Mutations in a minibinder against a glyoxalase-like domain-containing protein

The target was a bacterial glyoxalase-like domain-containing protein.

Target sequence: MKTHLFKLDLLVRDGARMATFYEALFGVPFLAHEMAGHVFRVGQVPGLCTLQLVPAALMDVPISGLNRFQLNLELDSGEALPEGLLAAGGEVDEPPQRDGDRLLWSVRDPEGNSLVIQCPDAVPVIEL

Starting binder sequence: GILEALQQIVKSLPPDAAKEVLDTYREYGGTEEGLMKIMDILFEAVRKHPEAATLNAAQGLSKLYDAVDPDYKDVKKSILKLIAKVMMLPRN

This is the structural model for those sequences.
Amino acid sequence: MKTHLFKLDLLVRDGARMATFYEALFGVPFLAHEMAGHVFRVGQVPGLCTLQLVPAALMDVPISGLNRFQLNLELDSGEALPEGLLAAGGEVDEPPQRDGDRLLWSVRDPEGNSLVIQCPDAVPVIEL
Amino acid sequence: GILEALQQIVKSLPPDAAKEVLDTYREYGGTEEGLMKIMDILFEAVRKHPEAATLNAAQGLSKLYDAVDPDYKDVKKSILKLIAKVMMLPRN
């Protein structure tokens, strides 16, 4: 059996603010599609899948401020961490943890969804 | 208008579903009852044929939303639900 992820749909209250964060995280543009006064924003994330930001106002169910799933990502570069993500409206929950030659970051997007990000060593800068 | 929006939506549908939508519009017009029947057909068509969930169909649904009498709140609510469903299905 083979399985692959082709699309993630993330419910958002502020799609523009969330797109700014995920554009900074993934380095890809999000394209807007307005439908009946609601804006869907879609990004193609290399090595992952399509990420669509879905306006929560279209759903009849309440959304939590906390995610039911957590993305655990390995990035090729830590260049956006932490300053790029902070500037894009994100948060860093704690100092980065070292895991071998990688750093592990615990972050939140602008709507409070937690992410774990592993990236290559920026050790000389961060450890000092 | 309503007919123009429906014609755009049905381009993504199998011929039998497209005919059923247009025949329903021909019989009932843009009445609230007729539009609710059309929405039932569209939901079923997308359920049976997820490939009909195209960006063009979502755009047609957006046009339908704008064309429908604002007092037909159940119709407008149904259209928004189908837009969300279409946009959340894989396209292509």

All structures and binding outcomes here were predicted by computation, and none was measured experimentally.

Trial 1. Q59→E/A84→L was computed to leave binding essentially unaltered. In binder helix 4, E59 lay against target M35 as glutamine had. In helix 5, L84 extended the alanine's contact with target L58 to F40 and M59, but binder M88 lost target V54, possibly offsetting the added hydrophobic contact. The starting design remained the running best.

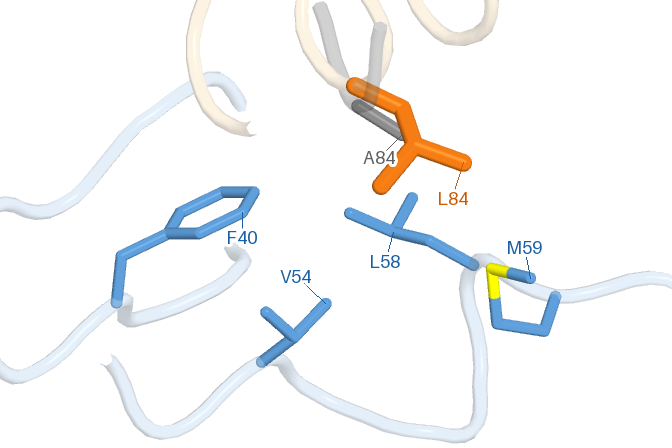
A84→L beside target F40, V54, L58 and M59, with the old side chain gray, the new one orange and target residues blue. Only one of the repeated predictions is pictured each time, with dashes for its possible hydrogen bonds; only those that persist from model to model count as bonds in the text.

Trial 2. Checked in silico, A58→N/L89→A looked like a large downgrade. A89 preserved the backbone hydrogen bond to target K7, and N58 still touched target M35. However, binder L55 lost target H33, and binder Q59 and S62 lost their packing against M35. The larger residue at 58 may have held helix 4 away from the target.

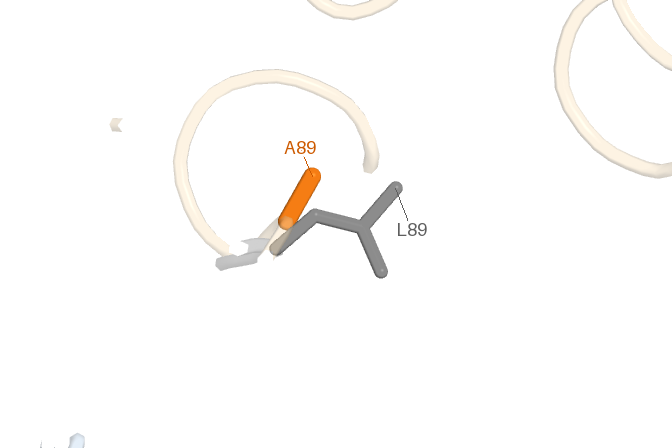
L89→A, with no target residue near enough to be drawn.

Trial 3. L55→F/P90→G was predicted to benefit binding relative to the running best. F55 reached target M35 as well as H33. In the binder's terminal loop, G90 gave up proline's contact with target F6 and formed a backbone hydrogen bond to K7. Binder M88 gained a backbone bond to K7 as L89 lost one, R91 moved from the like-charged K7 onto F6, and N92 made a backbone bond to target Q44. Removing proline, which is rigid and lacks an amide hydrogen, plausibly let the tail realign along the target strand. Both mutations were carried forward.

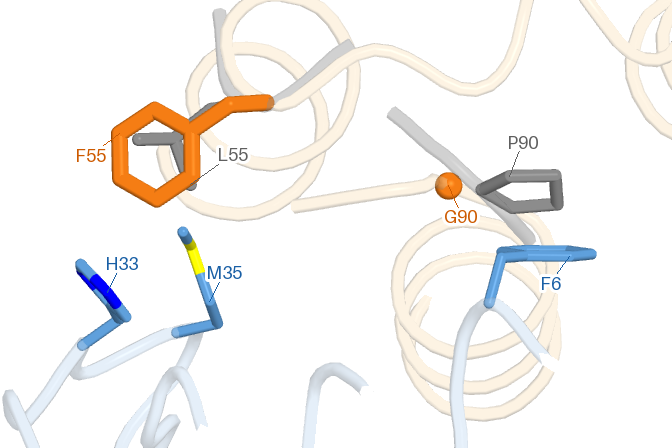
L55→F/P90→G with target F6, H33 and M35.

Trial 4. The calculation for M88→F/G90→F gave weaker binding. F88 retained methionine's contacts with target K7, D9, V54 and M59. F90 only grazed target F6 and K7 and lacked the backbone bond, while binder N92 lost a hydrogen bond to target Q52. These changes pointed toward a disturbed tail, although the two mutations were not separated.

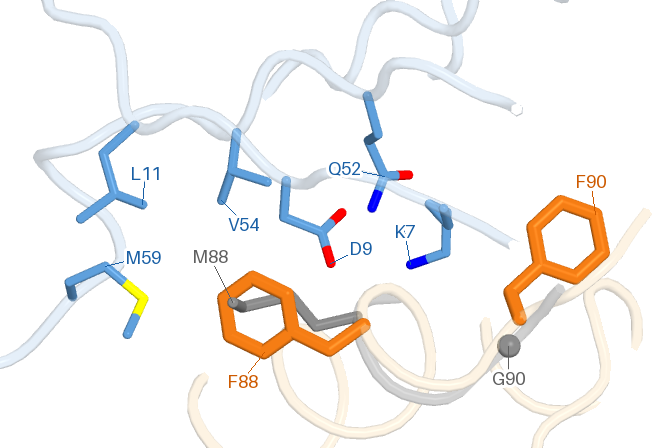
M88→F/G90→F with target K7, D9, Q52, V54 and M59.

Trial 5. In silico, A84→Y/R91→L appeared to be a severe setback. Y84 contacted target V54, L58 and M59, but binder M88 lost M59, suggesting crowding by the ring. L91 had no stable contact where arginine had rested on target F6, and binder N92 lost its backbone bond to Q44.

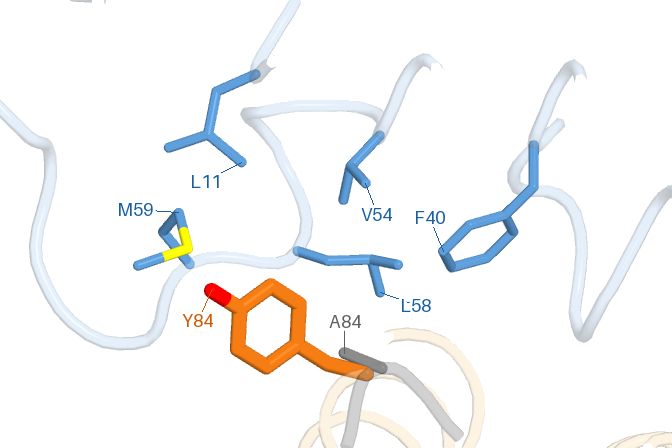
A84→Y with target L11, F40, V54, L58 and M59.

Trial 6. F55→L/G90→L was likely neutral for binding, and the running best was retained. L55 kept target H33 but not M35. L90 preserved the backbone bond to target K7, although binder N92 lost its bond to Q52. Neither F55 nor G90 thus seemed essential, suggesting that the gain in trial 3 owed more to the removal of proline.

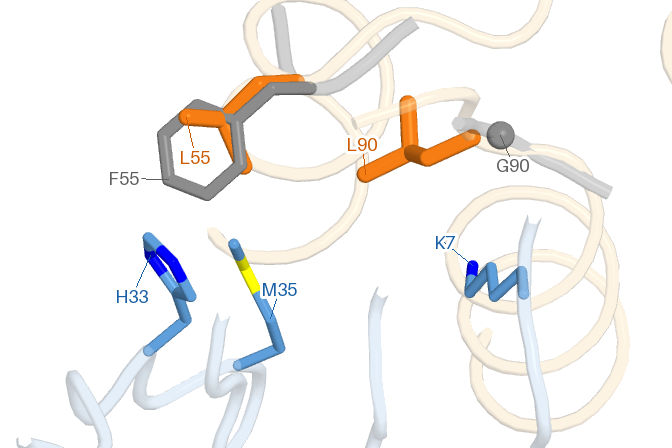
F55→L/G90→L with target K7, H33 and M35.

Trial 7. Computed binding for M88→K/R91→E was much weaker. K88 kept the backbone bond to target K7 and the contact with M59, but lost D9 and V54 and formed no salt bridge with the aspartate. E91 left target F6 and merely brushed T50. A charge may have been poorly suited to the partly hydrophobic site of residue 88, and the tail also lost its aromatic contact.

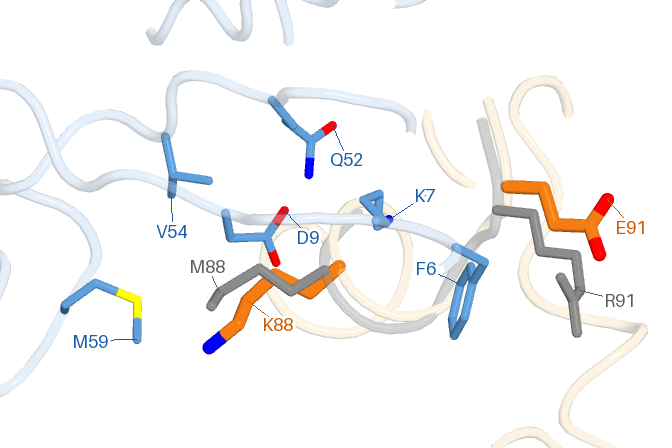
M88→K/R91→E with target F6, K7, D9, V54 and M59.

Trial 8. When modelled, M87→E/L89→Y looked like a downgrade. E87 kept the backbone bonds to target K7 and Q52 and the contact with F40, and added packing and a hydrogen bond with H33. Y89 made no lasting contact, where leucine had scarcely reached K7. The contacts did not explain the decline, though partly burying a carboxylate beside F40 could have been costly.

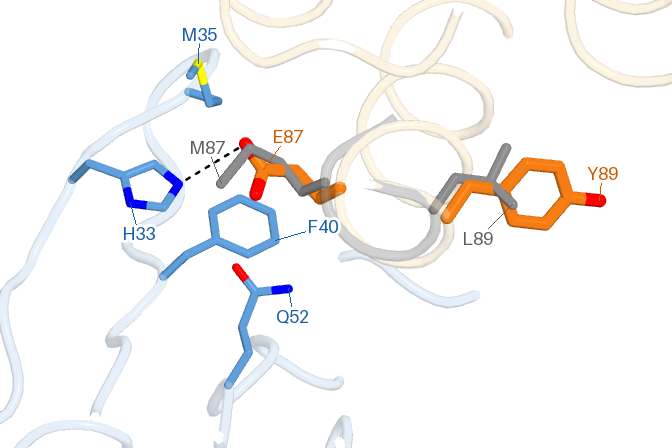
M87→E/L89→Y with target H33, M35, F40 and Q52.

Trial 9. A84→K/L89→F was expected to be detrimental relative to the running best. K84 lay along target L58 and M59 and formed a salt bridge with D60, while F89 found no stable partner. Binder F55 lost target M35, and binder I83 lost F40. The new ion pair apparently did not compensate for the reduced hydrophobic packing.

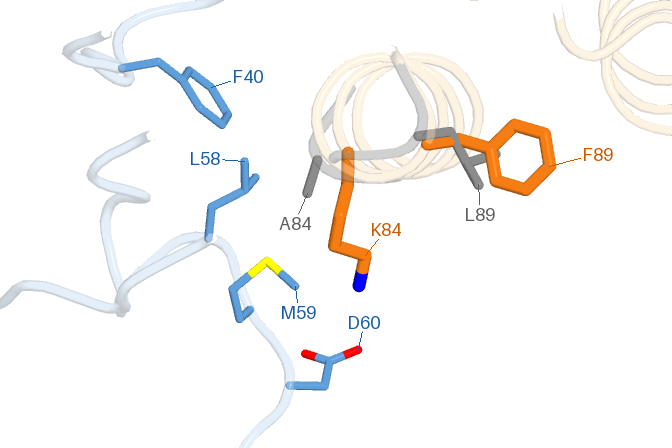
A84→K/L89→F with target F40, L58, M59 and D60.

Trial 10. L80→N/M88→Q was computed to weaken binding greatly. N80 still touched target L58, but placed a polar amide where leucine had offered a hydrocarbon surface. Q88 retained target K7 and D9 and lost V54 and M59. Both substitutions made this face of helix 5 more polar, which probably matched the target's hydrophobic patch poorly.

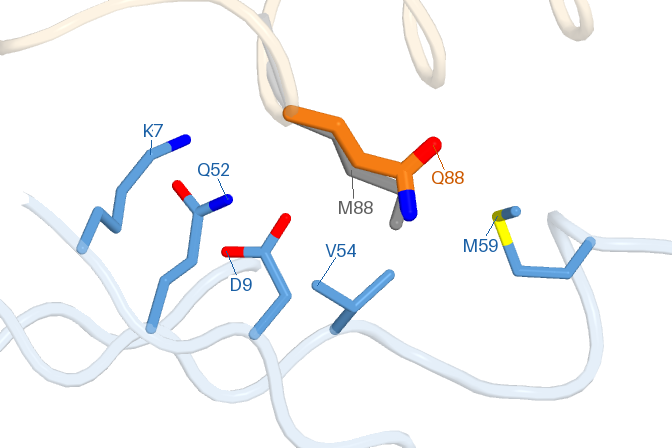
M88→Q with target K7, D9, Q52, V54 and M59.

Trial 11. Checked computationally, S62→I/I83→K looked like a major downgrade, and the variant could not be placed reliably on the target. S62 had touched target M35 and hydrogen-bonded to the backbone of A36, and I83 had packed against M35 and F40. Losing the hydroxyl and introducing a charge at that nonpolar site were both plausible causes, but no new contacts could be assigned.

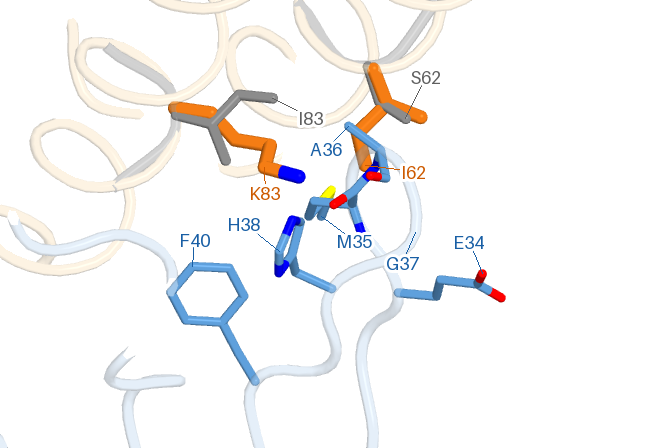
S62→I/I83→K laid onto the earlier design's pose, with target E34, M35, A36, H38 and F40.

Trial 12. A58→L/R91→H was likely to be strongly detrimental to binding. H91 stayed on target F6, binder L58 stayed on target M35, and binder K77 gained a salt bridge with target D60. Yet binder F55 lost H33, and binder Q59 and S62 no longer packed against M35. The same pattern had followed asparagine at 58, implicating size more than polarity.

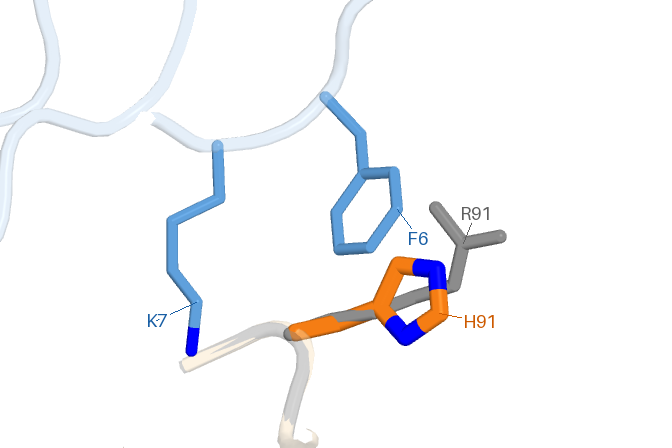
R91→H with target F6 and K7.

Trial 13. The prediction for F55→Q/A84→W was far weaker binding. Q55 exchanged packing on target H33 and M35 for a hydrogen bond to H33. W84 spread from target L58 to L11, V54 and M59, and binder M88 lost M59, as it had with tyrosine. A poorly fitting ring, lost packing at 55, or both may have outweighed the added contacts.

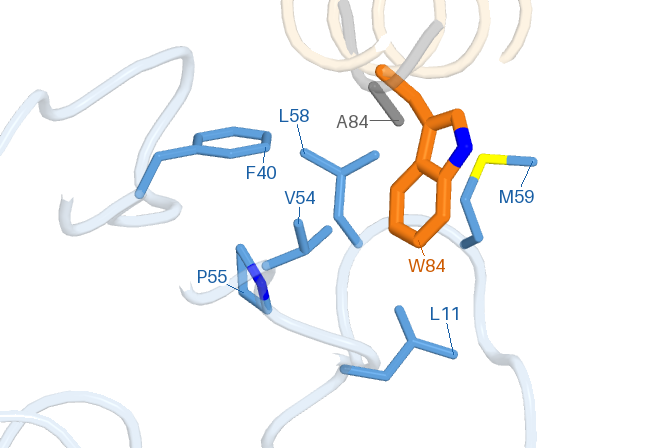
A84→W with target L11, F40, V54, L58 and M59.

Trial 14. In silico, F55→L/A84→L looked like an upgrade. L55 retained only target H33, while L84 contacted target F40, L58 and M59. Binder M88 gave up V54 and M59, and binder N92 gained target V42. Unlike tyrosine, lysine or tryptophan at 84, leucine reached F40, which suggested a better fit. It was the likelier source of the gain, although it had brought no net benefit alongside Q59→E with the original tail. This variant became the running best.

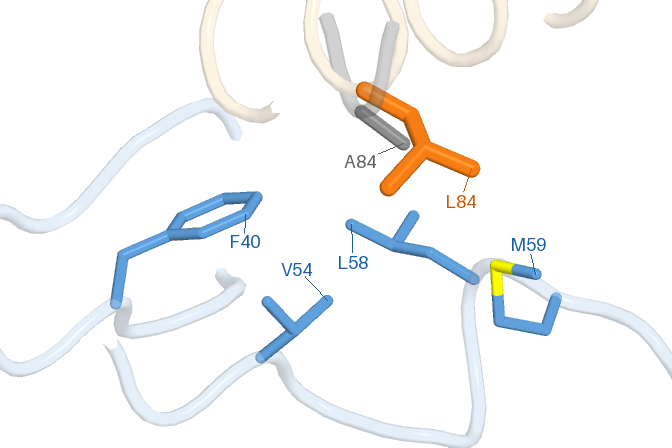
A84→L with target F40, V54, L58 and M59.

Trial 15. G90→K/R91→D was predicted to impair binding relative to the new running best. K90 kept the backbone bond to target K7 but brought a positive charge close to that lysine. D91 had only marginal contact with target F6, and binder N92 lost its bond to Q52. Repulsion and poorer coverage of F6 could each have contributed.

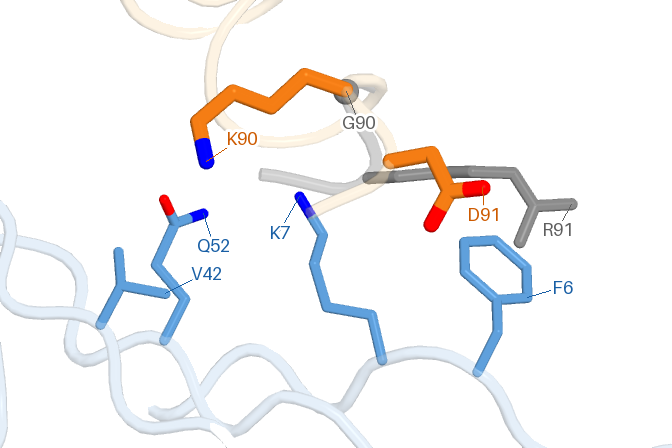
G90→K/R91→D with target F6, K7, V42 and Q52.

Trial 16. Computed binding fell sharply with L80→I/I83→W. I80 shifted from target L58 to M35 and A36, and W83 added E34 and H38 to its contacts with M35 and F40. Binder Y65 and I79 gained M35, and M87 gained H33. However, binder A58 and Q59 lost M35, and S62 lost its hydrogen bond to A36. The bulky indole probably forced the helices into a less favorable arrangement.

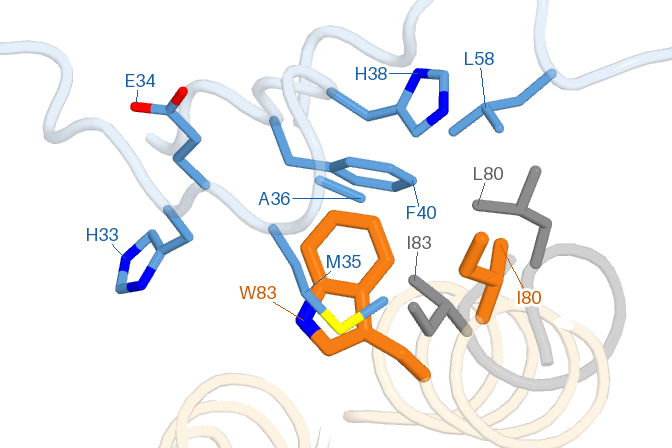
L80→I/I83→W with target E34, M35, A36, H38, F40 and L58.

Trial 17. The modelled effect of S62→A/I83→V was a downgrade. Both residues still touched target M35, but A62 could not hydrogen-bond to the A36 backbone, and the shorter V83 no longer reached F40. Either deletion, of a hydroxyl or of a single carbon, could have accounted for the decline.

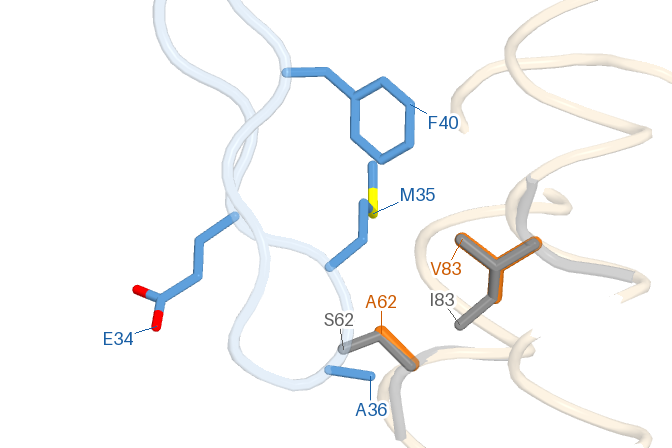
S62→A/I83→V with target E34, M35, A36 and F40.

Trial 18. A58→W/L84→F was expected to harm binding substantially. W58 contacted target H33 and M35, while binder L55 lost H33 and binder Q59 lost M35, as with the other enlargements at 58. F84 kept target L58 and M59 but exchanged F40 for V54, and binder I83 also lost F40. Both rings appeared too large for their sites.

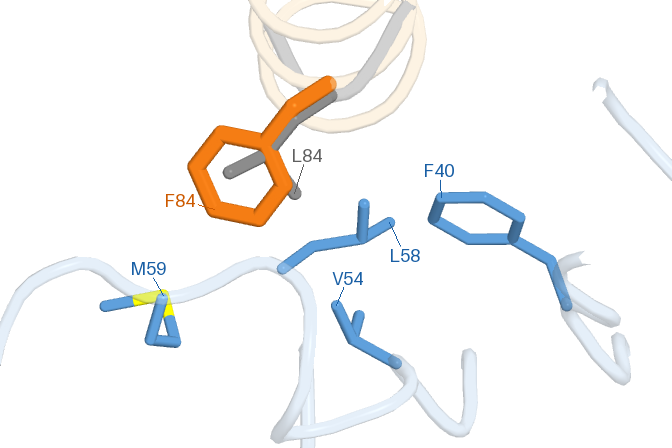
L84→F with target F40, V54, L58 and M59.

Trial 19. M88→L/R91→H was computed to bind about as well as the running best and was not carried forward. L88 preserved the backbone bond to target K7 and the contact with D9, and H91 remained on F6, although binder L80 lost target L58. This tolerance of histidine supported A58→L as the main cause of the decline in trial 12.

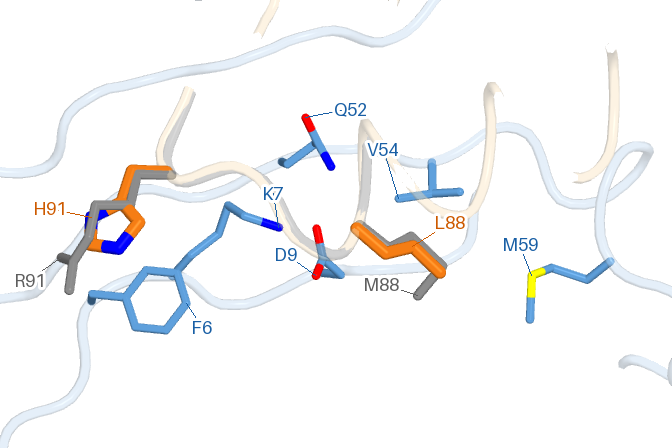
M88→L/R91→H with target F6, K7, D9, V54 and M59.

The best design overall came from trial 14 and differed from the start only by A84→L/P90→G. It had a confidently modelled interface and was predicted to bind far better than the starting design.

Final binder sequence: GILEALQQIVKSLPPDAAKEVLDTYREYGGTEEGLMKIMDILFEAVRKHPEAATLNAAQGLSKLYDAVDPDYKDVKKSILKLILKVMMLGRN

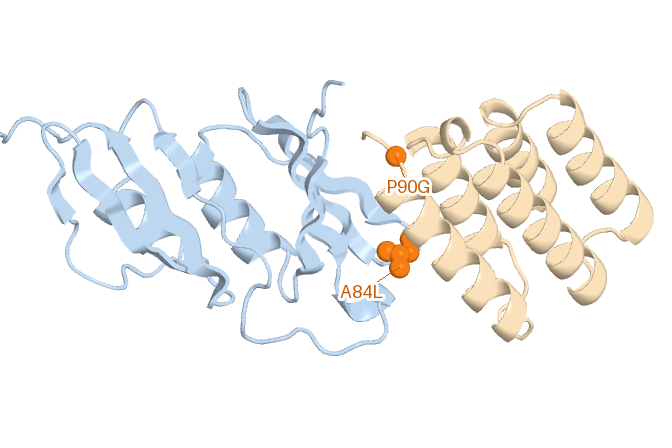
The final complex, with the target pale blue, the binder pale orange and the side chains that differ from the start as orange spheres.

Because mutations were tested in pairs, the preferences at single positions remained inferences. Against target H33, M35 and A36, the predictions favored a closely seated helix 4, with leucine or phenylalanine at binder position 55, a small alanine at 58, and serine at 62 to hydrogen-bond to the target backbone.

Against target M35, F40, L58 and M59, they favored medium-sized, nonaromatic hydrophobic side chains on helix 5: L80, I83, L84, M87, and methionine or leucine at 88. Along the target strand bearing K7, they favored backbone hydrogen bonds from binder residues 87, 88 and 90, with glycine or possibly leucine at 90 in place of proline, and arginine or histidine at 91 to cover target F6.

The predictions disfavored enlarging binder residue 58, aromatic rings at 83 or 84, polar or charged replacements on the hydrophobic face of helix 5, and acidic residues at 91. Added contacts did not by themselves improve predicted binding, particularly when they came at the expense of existing packing around target M35 and F40.